Client: The target is a reverse transcriptase-like protein from Aerococcaceae: MLKIYIDAAFQSKTRTAGLAIIINDDGQQTPYKIRIEDVYDNHQAEFFALDQVLKLLEVNEQLDETLFIHSDSKIVVQSVQKSYVKEEHYREILKRILMRLEKAPLAFIKWIPEKENRGADQLAKQALHQQGKLMSWIE

The starting design is a 93-residue minibinder: MTALEKRAEKIKARLEEVIEDIDSKVVVLFASFSSDEEAKKMKDALKEFLEEKQNEDISLSAWLRENEKGKLQLYIEIRKKGEEEEEEEEEEE

Modelled complex:
Amino acid sequence: MLKIYIDAAFQSKTRTAGLAIIINDDGQQTPYKIRIEDVYDNHQAEFFALDQVLKLLEVNEQLDETLFIHSDSKIVVQSVQKSYVKEEHYREILKRILMRLEKAPLAFIKWIPEKENRGADQLAKQALHQQGKLMSWIE
Amino acid sequence: MTALEKRAEKIKARLEEVIEDIDSKVVVLFASFSSDEEAKKMKDALKEFLEEKQNEDISLSAWLRENEKGKLQLYIEIRKKGEEEEEEEEEEE
């Protein structure tokens, strides 16, 4: 079972975001940081973080693992639960997320409070400010 | 034991792990199936288990929903009762 934590940090003046992914595989924790530009808002950044972790897992042939995804974004969790989001800027990202979750035999998504996601939050801020090693965006 | 029944036992075991580890308000399970009939049978196979696990501290619900390709997927929500009230108080402060 992979325990996954995601978060994003958004800077509105520059429309840039830092994305954080933390994958815990049987006690081994691997962090990933991505910096992106041309982001619509903080919510879109959170959708991008989920999209990117699923792409990463697919590339690594890990979508067949049991996935346990944690997010502090209510809109991301609720949109996935309903398979729908009204906001057009999130709609295509949600489609990609759902397509990859469809390939996963068993996936969980869990909302958690921001205070319980501080590791991912700090990692996202580091990504936004280009601190440390960054992973390239996965197409 | 059928393939469907084996999968149901695996899902129940994972749900028990989630219930024991639940420290937040909402968890959503996705399970994909090769046919709509399998998804419907799985929802029915889990019905008694989900009802048994209901209590004052957690609620469980399950539903079927079509994806963009018109294929049914099973969703299960596990909610820790009372956490919504705590979250609202933090937002006010």

Where do they meet?

Consultant: The binder's first strand pairs with the target strand running from L106 to I112. Its first helix covers the target's L106 and F108, while its other strands reach toward the target's Q81 and E102. All structures and binding changes here are computational predictions, not observations. Each round is compared with the parent sequence, the best design so far.

Client: How does V to Y at position 27 affect recognition of the target?

Consultant: Predicted recognition looks essentially the same, so the parent stays. In the binder's first strand, valine rests against the target's F108 and K110, whereas tyrosine only brushes I109.

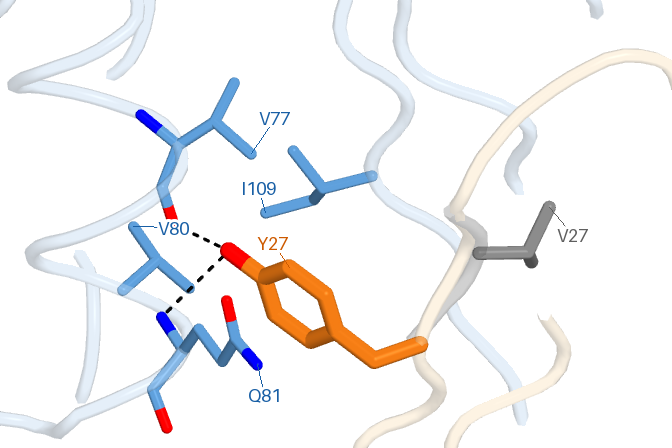
V to Y at position 27 near the target's V80, Q81 and I109, with the old binder overlaid on the new pose, the old side chain gray, the new orange and target residues blue. Each close-up shows one of several predicted models, with close polar atoms joined by dashes; the description keeps to bonds found in a majority of the models.

Client: How does L to M at position 29 stack up against the parent?

Consultant: Ahead on predicted binding, so it is carried forward. Both side chains reach from the first strand to the target's L106 and F108. Flexible, unbranched methionine may fit that hydrophobic surface more closely.

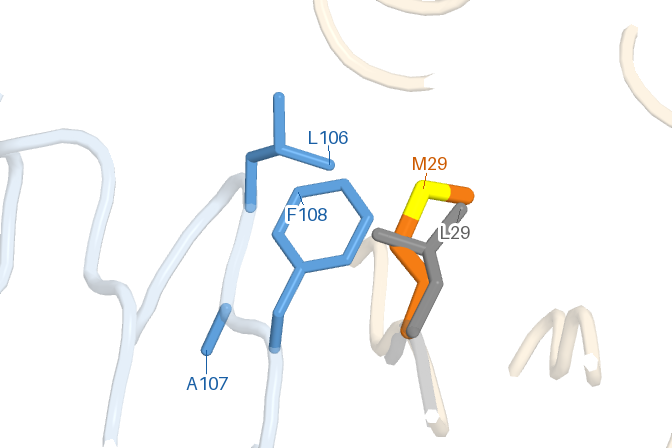
L to M at position 29, beside the target's L106, A107 and F108.

Client: Do V to S at position 18 and S to D at position 32 make a better or worse binder?

Consultant: A far worse one, by prediction, with no reliable pose. In the parent, first-helix V18 touches the target's F68 and F108, and loop residue S32 hydrogen-bonds to the target backbone at E102 and A104. Serine offers less hydrophobic surface, and aspartate may be repelled by backbone carbonyls; either could be responsible.

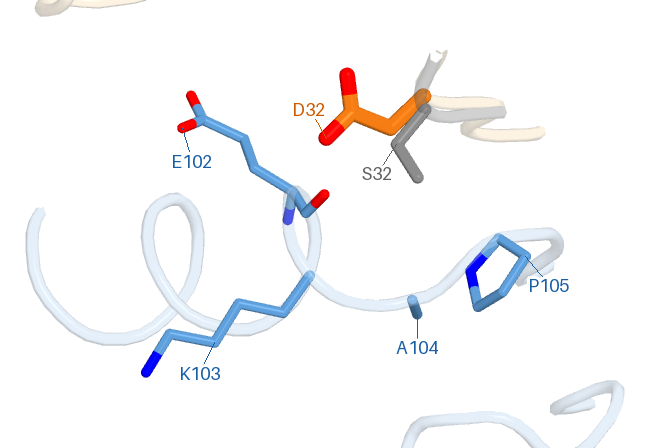
S to D at position 32, overlaid on the earlier pose, near the target's E102 through P105.

Client: With M29 in place, what does V to Y at position 27 do to recognition?

Consultant: Recognition is predicted to suffer. Tyrosine touches and hydrogen-bonds to the target's K110 but gives up valine's contact with F108, apparently a poor exchange in this parent.

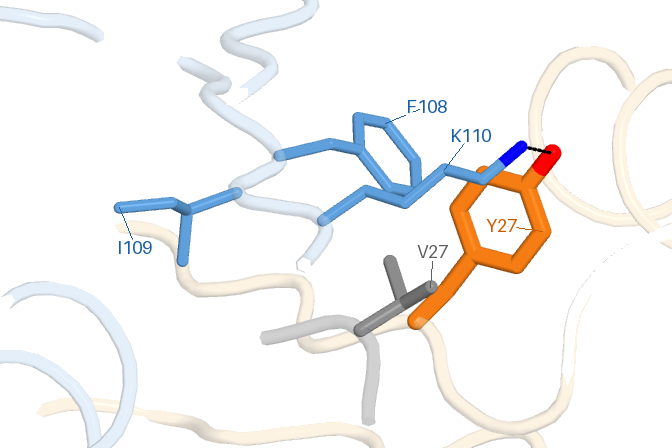
V to Y at position 27, beside the target's F108, I109 and K110.

Client: Where do V to T at position 18, N to H at position 67 and E to M at position 93 leave us?

Consultant: Behind the parent in modelled binding. The more polar threonine only grazes the target's F68 and F108. On the second strand, histidine trades asparagine's hydrogen bond to the target's E102 for contact with L98. The binder's tail loses a faint touch on the target's Y84. These effects cannot be separated.

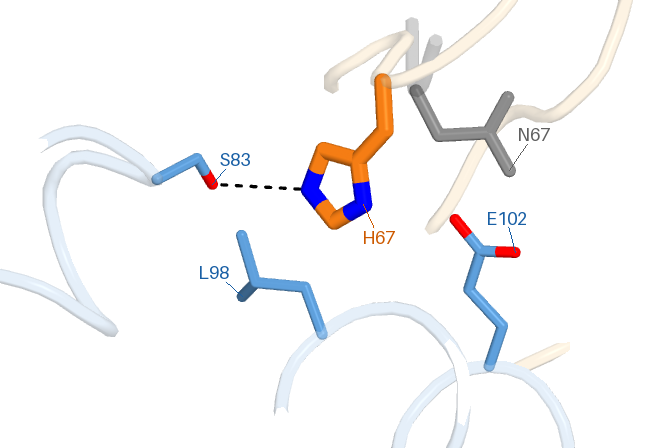
N to H at position 67, near the target's S83, L98 and E102.

Client: Is the binder better or worse with Y to M at position 75 and E to M at position 85?

Consultant: Far better, as predicted, and both changes are kept. Third-strand position 75 loses its hydrogen bond to the target's S83 and now skims V80 and Q81. Third-helix position 85, previously unengaged, settles against the target's Q78. The pose shifts, and the binder's K25 and V26 gain backbone hydrogen bonds to the target's W111. The pair may let the strands align more fully, though neither change earns the credit alone.

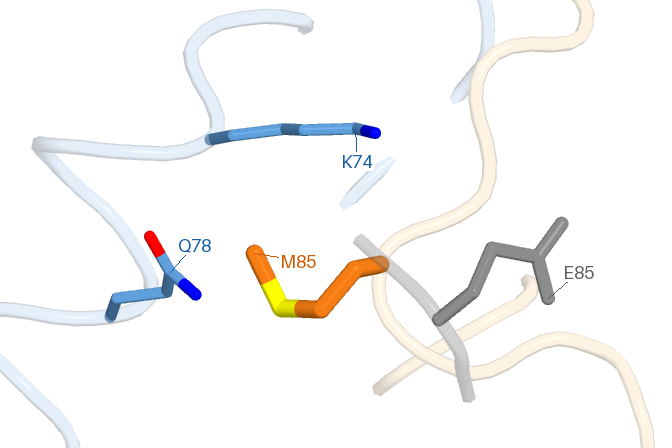
E to M at position 85, near the target's K74 and Q78, with the old binder overlaid on the new pose.

Client: How does recognition respond to F to L at position 30, S to Y at position 32 and E to Y at position 87?

Consultant: It declines in the prediction. First-strand F30 nestles among the target's V80, L101 and I109, with a backbone bond to A107; leucine loses these contacts. Y32 touches the target's E102 but drops serine's hydrogen bonds. Third-helix Y87 newly reaches the target's K82, which apparently cannot compensate.

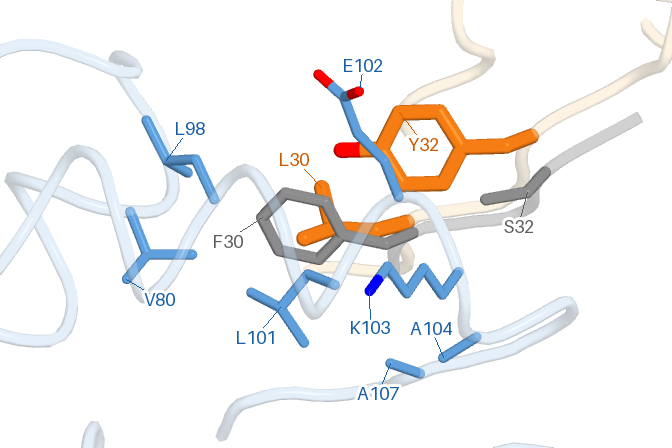
F to L at position 30 and S to Y at position 32, near the target's V80, L101, E102 and A107.

Client: How do F to L at position 30, R to I at position 65 and E to F at position 90 compare with the parent?

Consultant: Far behind on predicted binding. Leucine holds the target's A107 and L101 but loses V80 and I109, suggesting it underfills the pocket. On the second strand, isoleucine cannot reproduce arginine's hydrogen bond to the target's S83 or its salt bridge to E102. Third-helix position 90 makes no lasting contact either way.

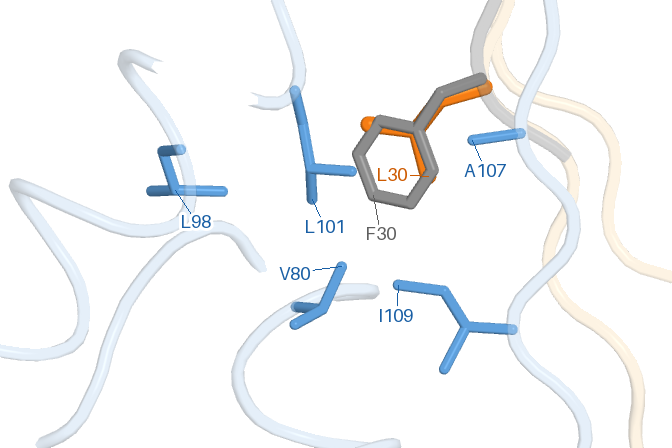
F to L at position 30, among the target's V80, L101, A107 and I109.

Client: Does V to Y at position 27 make this parent a better or worse binder?

Consultant: A much worse one, the model predicts. Tyrosine again leaves the target's F108 for a hydrogen bond with K110, and the binder's K25 and V26 lose their backbone bonds to the target's W111. Its bulk may cost more once the strands pair this far, which would fit its milder effects earlier.

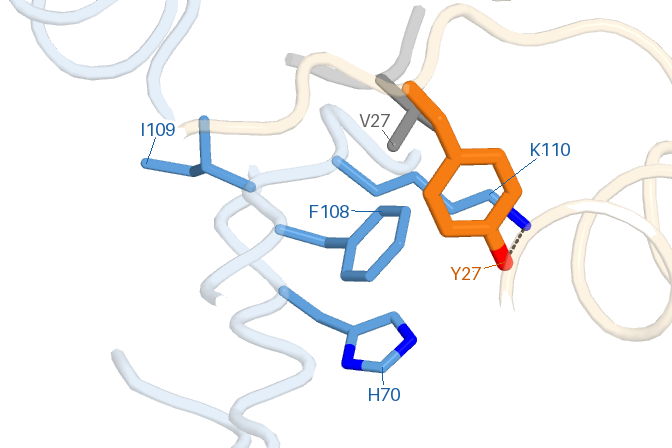
V to Y at position 27, near the target's H70, F108 and K110.

Client: What is the effect of L to D at position 15 on recognition?

Consultant: Predicted recognition drops sharply. Both residues merely graze the target's F108 from the first helix, so direct contact explains little. A charge here may disturb the binder's own packing; its K25 and V26 also lose contacts with the target's W111.

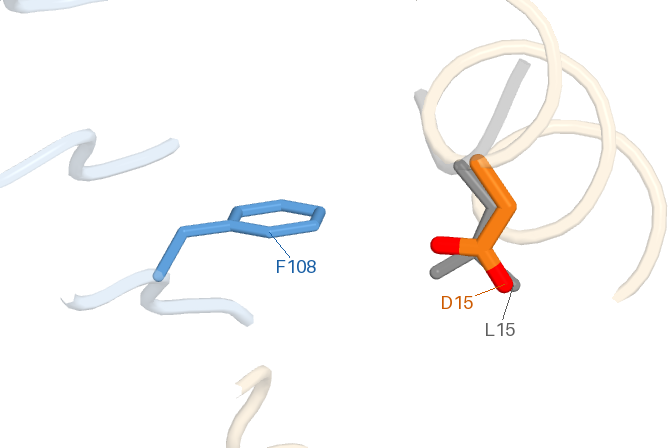
L to D at position 15, near the target's F108.

Client: How do V to A at position 27, D to E at position 44 and M to E at position 85 stack up?

Consultant: Far behind, by prediction. Alanine keeps the target's K110 but loses F108, and restoring glutamate at 85 removes the contact with the target's Q78. Second-helix position 44 stays off the interface. Either packing loss could matter.

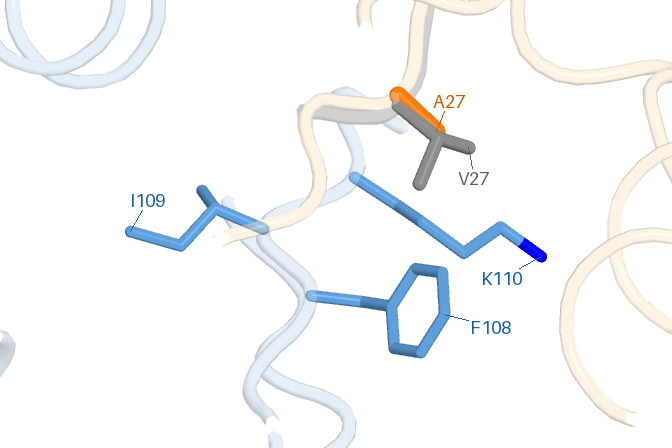
V to A at position 27, beside the target's F108, I109 and K110.

Client: Better or worse with M to I at position 29 and N to R at position 67?

Consultant: Predicted binding is far worse. Isoleucine touches the target's F108 but no longer L106, perhaps because it is shorter and branched. Arginine replaces asparagine's hydrogen bond to the target's E102 with a salt bridge, which does not rescue the pair.

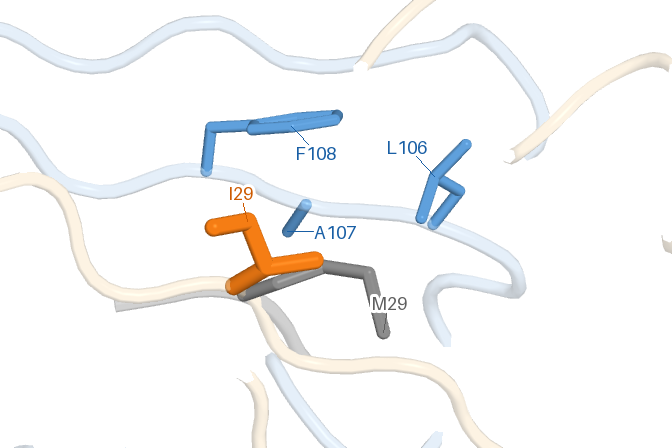
M to I at position 29, beside the target's L106, A107 and F108.

Client: What happens to recognition with E to K at position 77, K to R at position 81 and E to D at position 88?

Consultant: It is predicted to improve, and all three join the parent sequence. On the third strand, glutamate hardly reaches the target's Q81, while the longer lysine lies against it and forms a hydrogen bond. The binder's loop position 81 and third-helix position 88 remain unengaged. Lysine is the plausible contributor, but it is not tested alone.

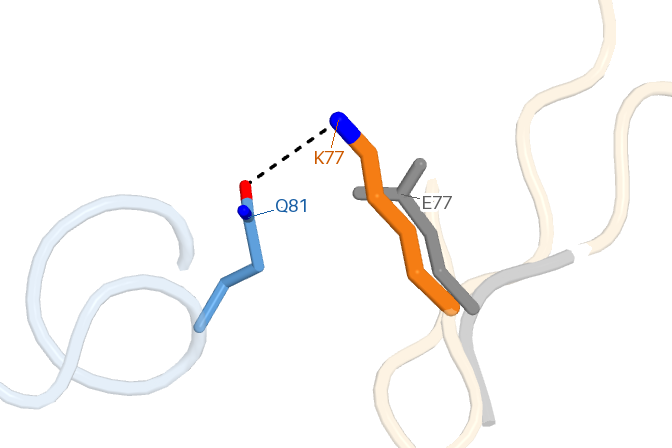
E to K at position 77, beside the target's Q81.

Client: How do K to G at position 25, V to Y at position 27 and F to R at position 30 measure up?

Consultant: Far behind in predicted binding, with a shifted pose. Glycine abandons the target's W111 and P113. Tyrosine adds the target's F68 and H70, while arginine leaves the hydrophobic pocket for the target's S83 and E102. These gains seem unable to replace the anchors at both ends of the first strand.

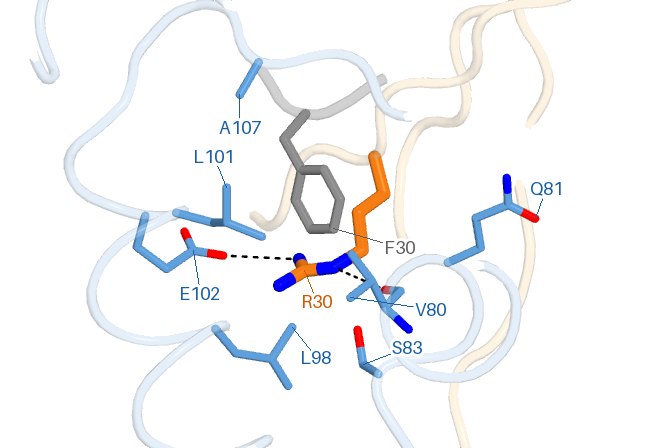
F to R at position 30, near the target's V80, S83, L101 and E102.

Client: Does K to R at position 69 give a better or worse binder?

Consultant: A worse one, as modelled. This previously unengaged loop position gains a salt bridge to the target's E102, but the binder's K25 loses its backbone bond to the target's W111 and its contact with P113. How those events connect is unclear.

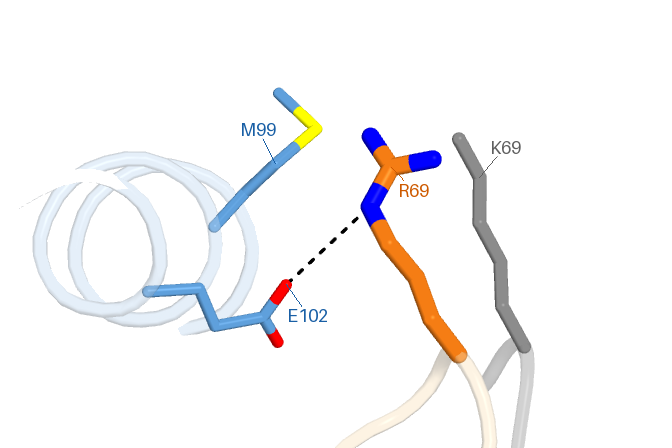
K to R at position 69, near the target's M99 and E102.

Client: And how is recognition with V to I at position 28 plus K to R at position 69?

Consultant: Essentially unchanged in the prediction, so the parent stays. First-strand isoleucine keeps valine's contact with the target's Q81 and backbone bond to I109. Arginine again bridges to the target's E102, and the binder's K25 again loses its backbone bond. The contacts don't explain why this pair fares better than arginine alone.

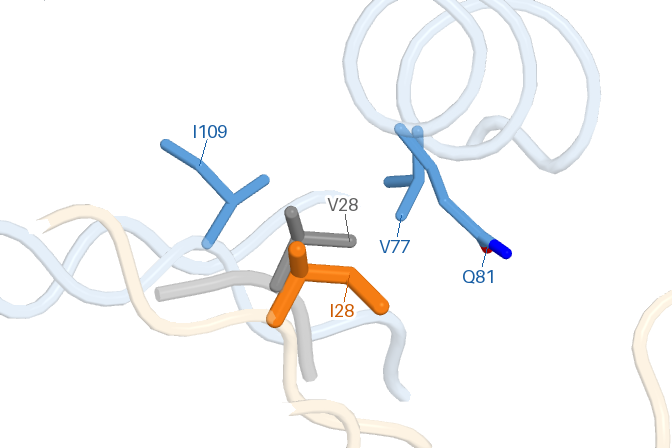
V to I at position 28, near the target's V77, Q81 and I109.

Client: Where do R to E at position 14, N to V at position 67 and E to I at position 86 stand?

Consultant: Far behind the parent on expected binding. First-helix R14 spreads across the target's M1, T66, F68 and F108; glutamate swaps F68 for L106 and hydrogen-bonds to T66. Valine cannot make asparagine's hydrogen bond to the target's E102, and third-helix position 86 loses a faint touch on K74. The charge reversal or the lost bond may be responsible.

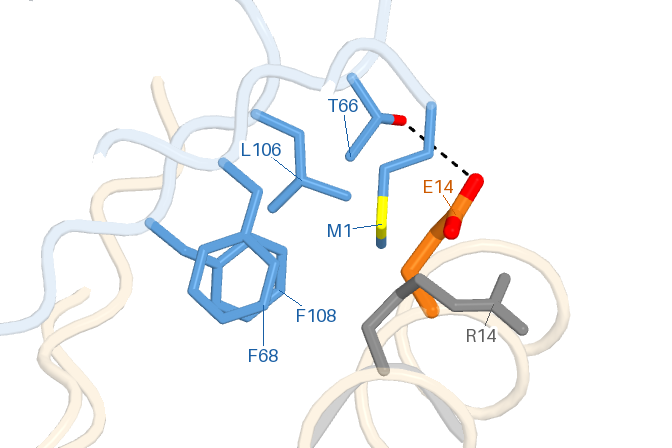
R to E at position 14, among the target's M1, T66, F68, L106 and F108.

Client: Is it a better or worse binder with V to I at position 18, E to P at position 86 and E to D at position 87?

Consultant: Far worse, by prediction. Isoleucine adds the target's F68 to F108, proline touches the target's K74, and aspartate only skims Q78. However, the binder's hold on the target's W111 loosens. Proline may distort the third helix, though nothing isolates it.

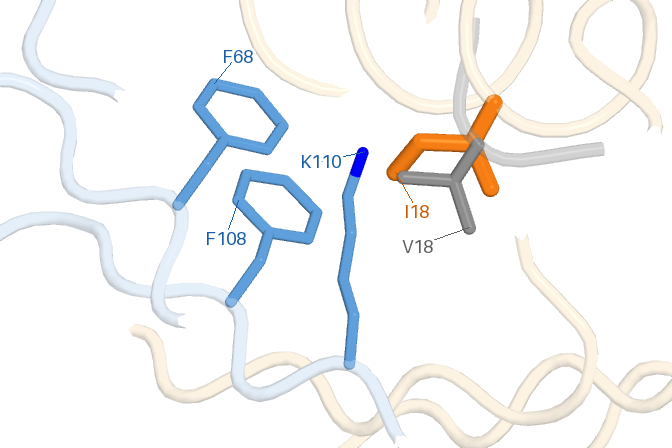
V to I at position 18, near the target's F68, F108 and K110.

Client: How do V to I at position 28 and S to T at position 32 affect recognition?

Consultant: Predicted recognition is about the same, so neither is kept. Isoleucine again preserves valine's contacts. Threonine retains a hydroxyl and serine's hydrogen bonds to the target backbone, while adding contact with E102.

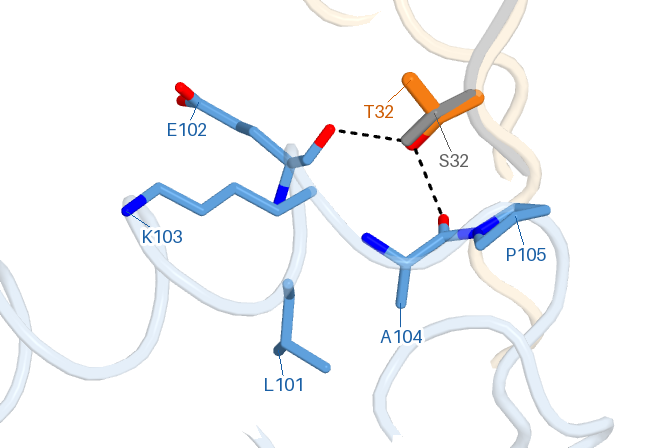
S to T at position 32, near the target's L101 through P105.

Client: Which design is best overall?

Consultant: The one carrying L to M at position 29, Y to M at position 75, E to K at position 77, K to R at position 81, E to M at position 85 and E to D at position 88. It is predicted to bind far better than the start, with a confidently modelled interface: MTALEKRAEKIKARLEEVIEDIDSKVVVMFASFSSDEEAKKMKDALKEFLEEKQNEDISLSAWLRENEKGKLQLMIKIRKRGEEMEEDEEEEE

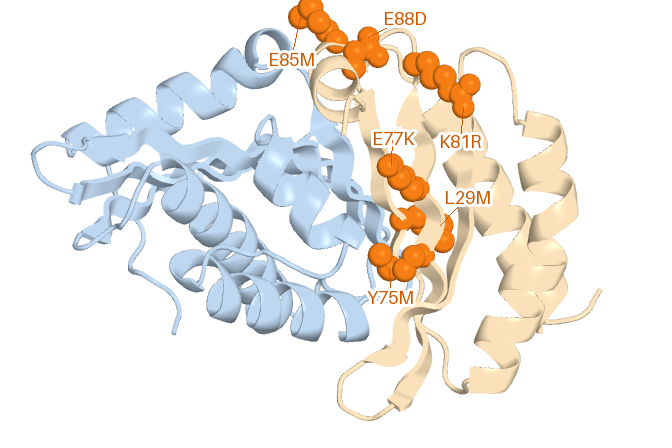
The final complex, with the target pale blue, the binder pale orange and side chains that differ from the start as orange spheres.

Client: What does this target want from a binder?

Consultant: The predictions favor a binder strand, positions 25 to 30, paired with the target backbone from A107 to W111. Along it, they favor compact valine at 27 against the target's F108, valine or isoleucine at 28, methionine at 29 over L106 and F108, and phenylalanine at 30 in the pocket around V80, L101 and I109.

Around that strand, they favor hydrophobic L15 and V18 in the binder and a small hydroxyl side chain at 32. The binder's R14, R65, N67, K77 and the methionines at 75 and 85 belong to the preferred design, though their evidence comes from combined changes.

They argue against tyrosine at 27 and aspartate at 15 and, less directly, against replacing F30 or putting proline in the third helix. An extra salt bridge to the target's E102 brings no predicted gain, so preserving the hydrophobic fit and strand pairing comes first.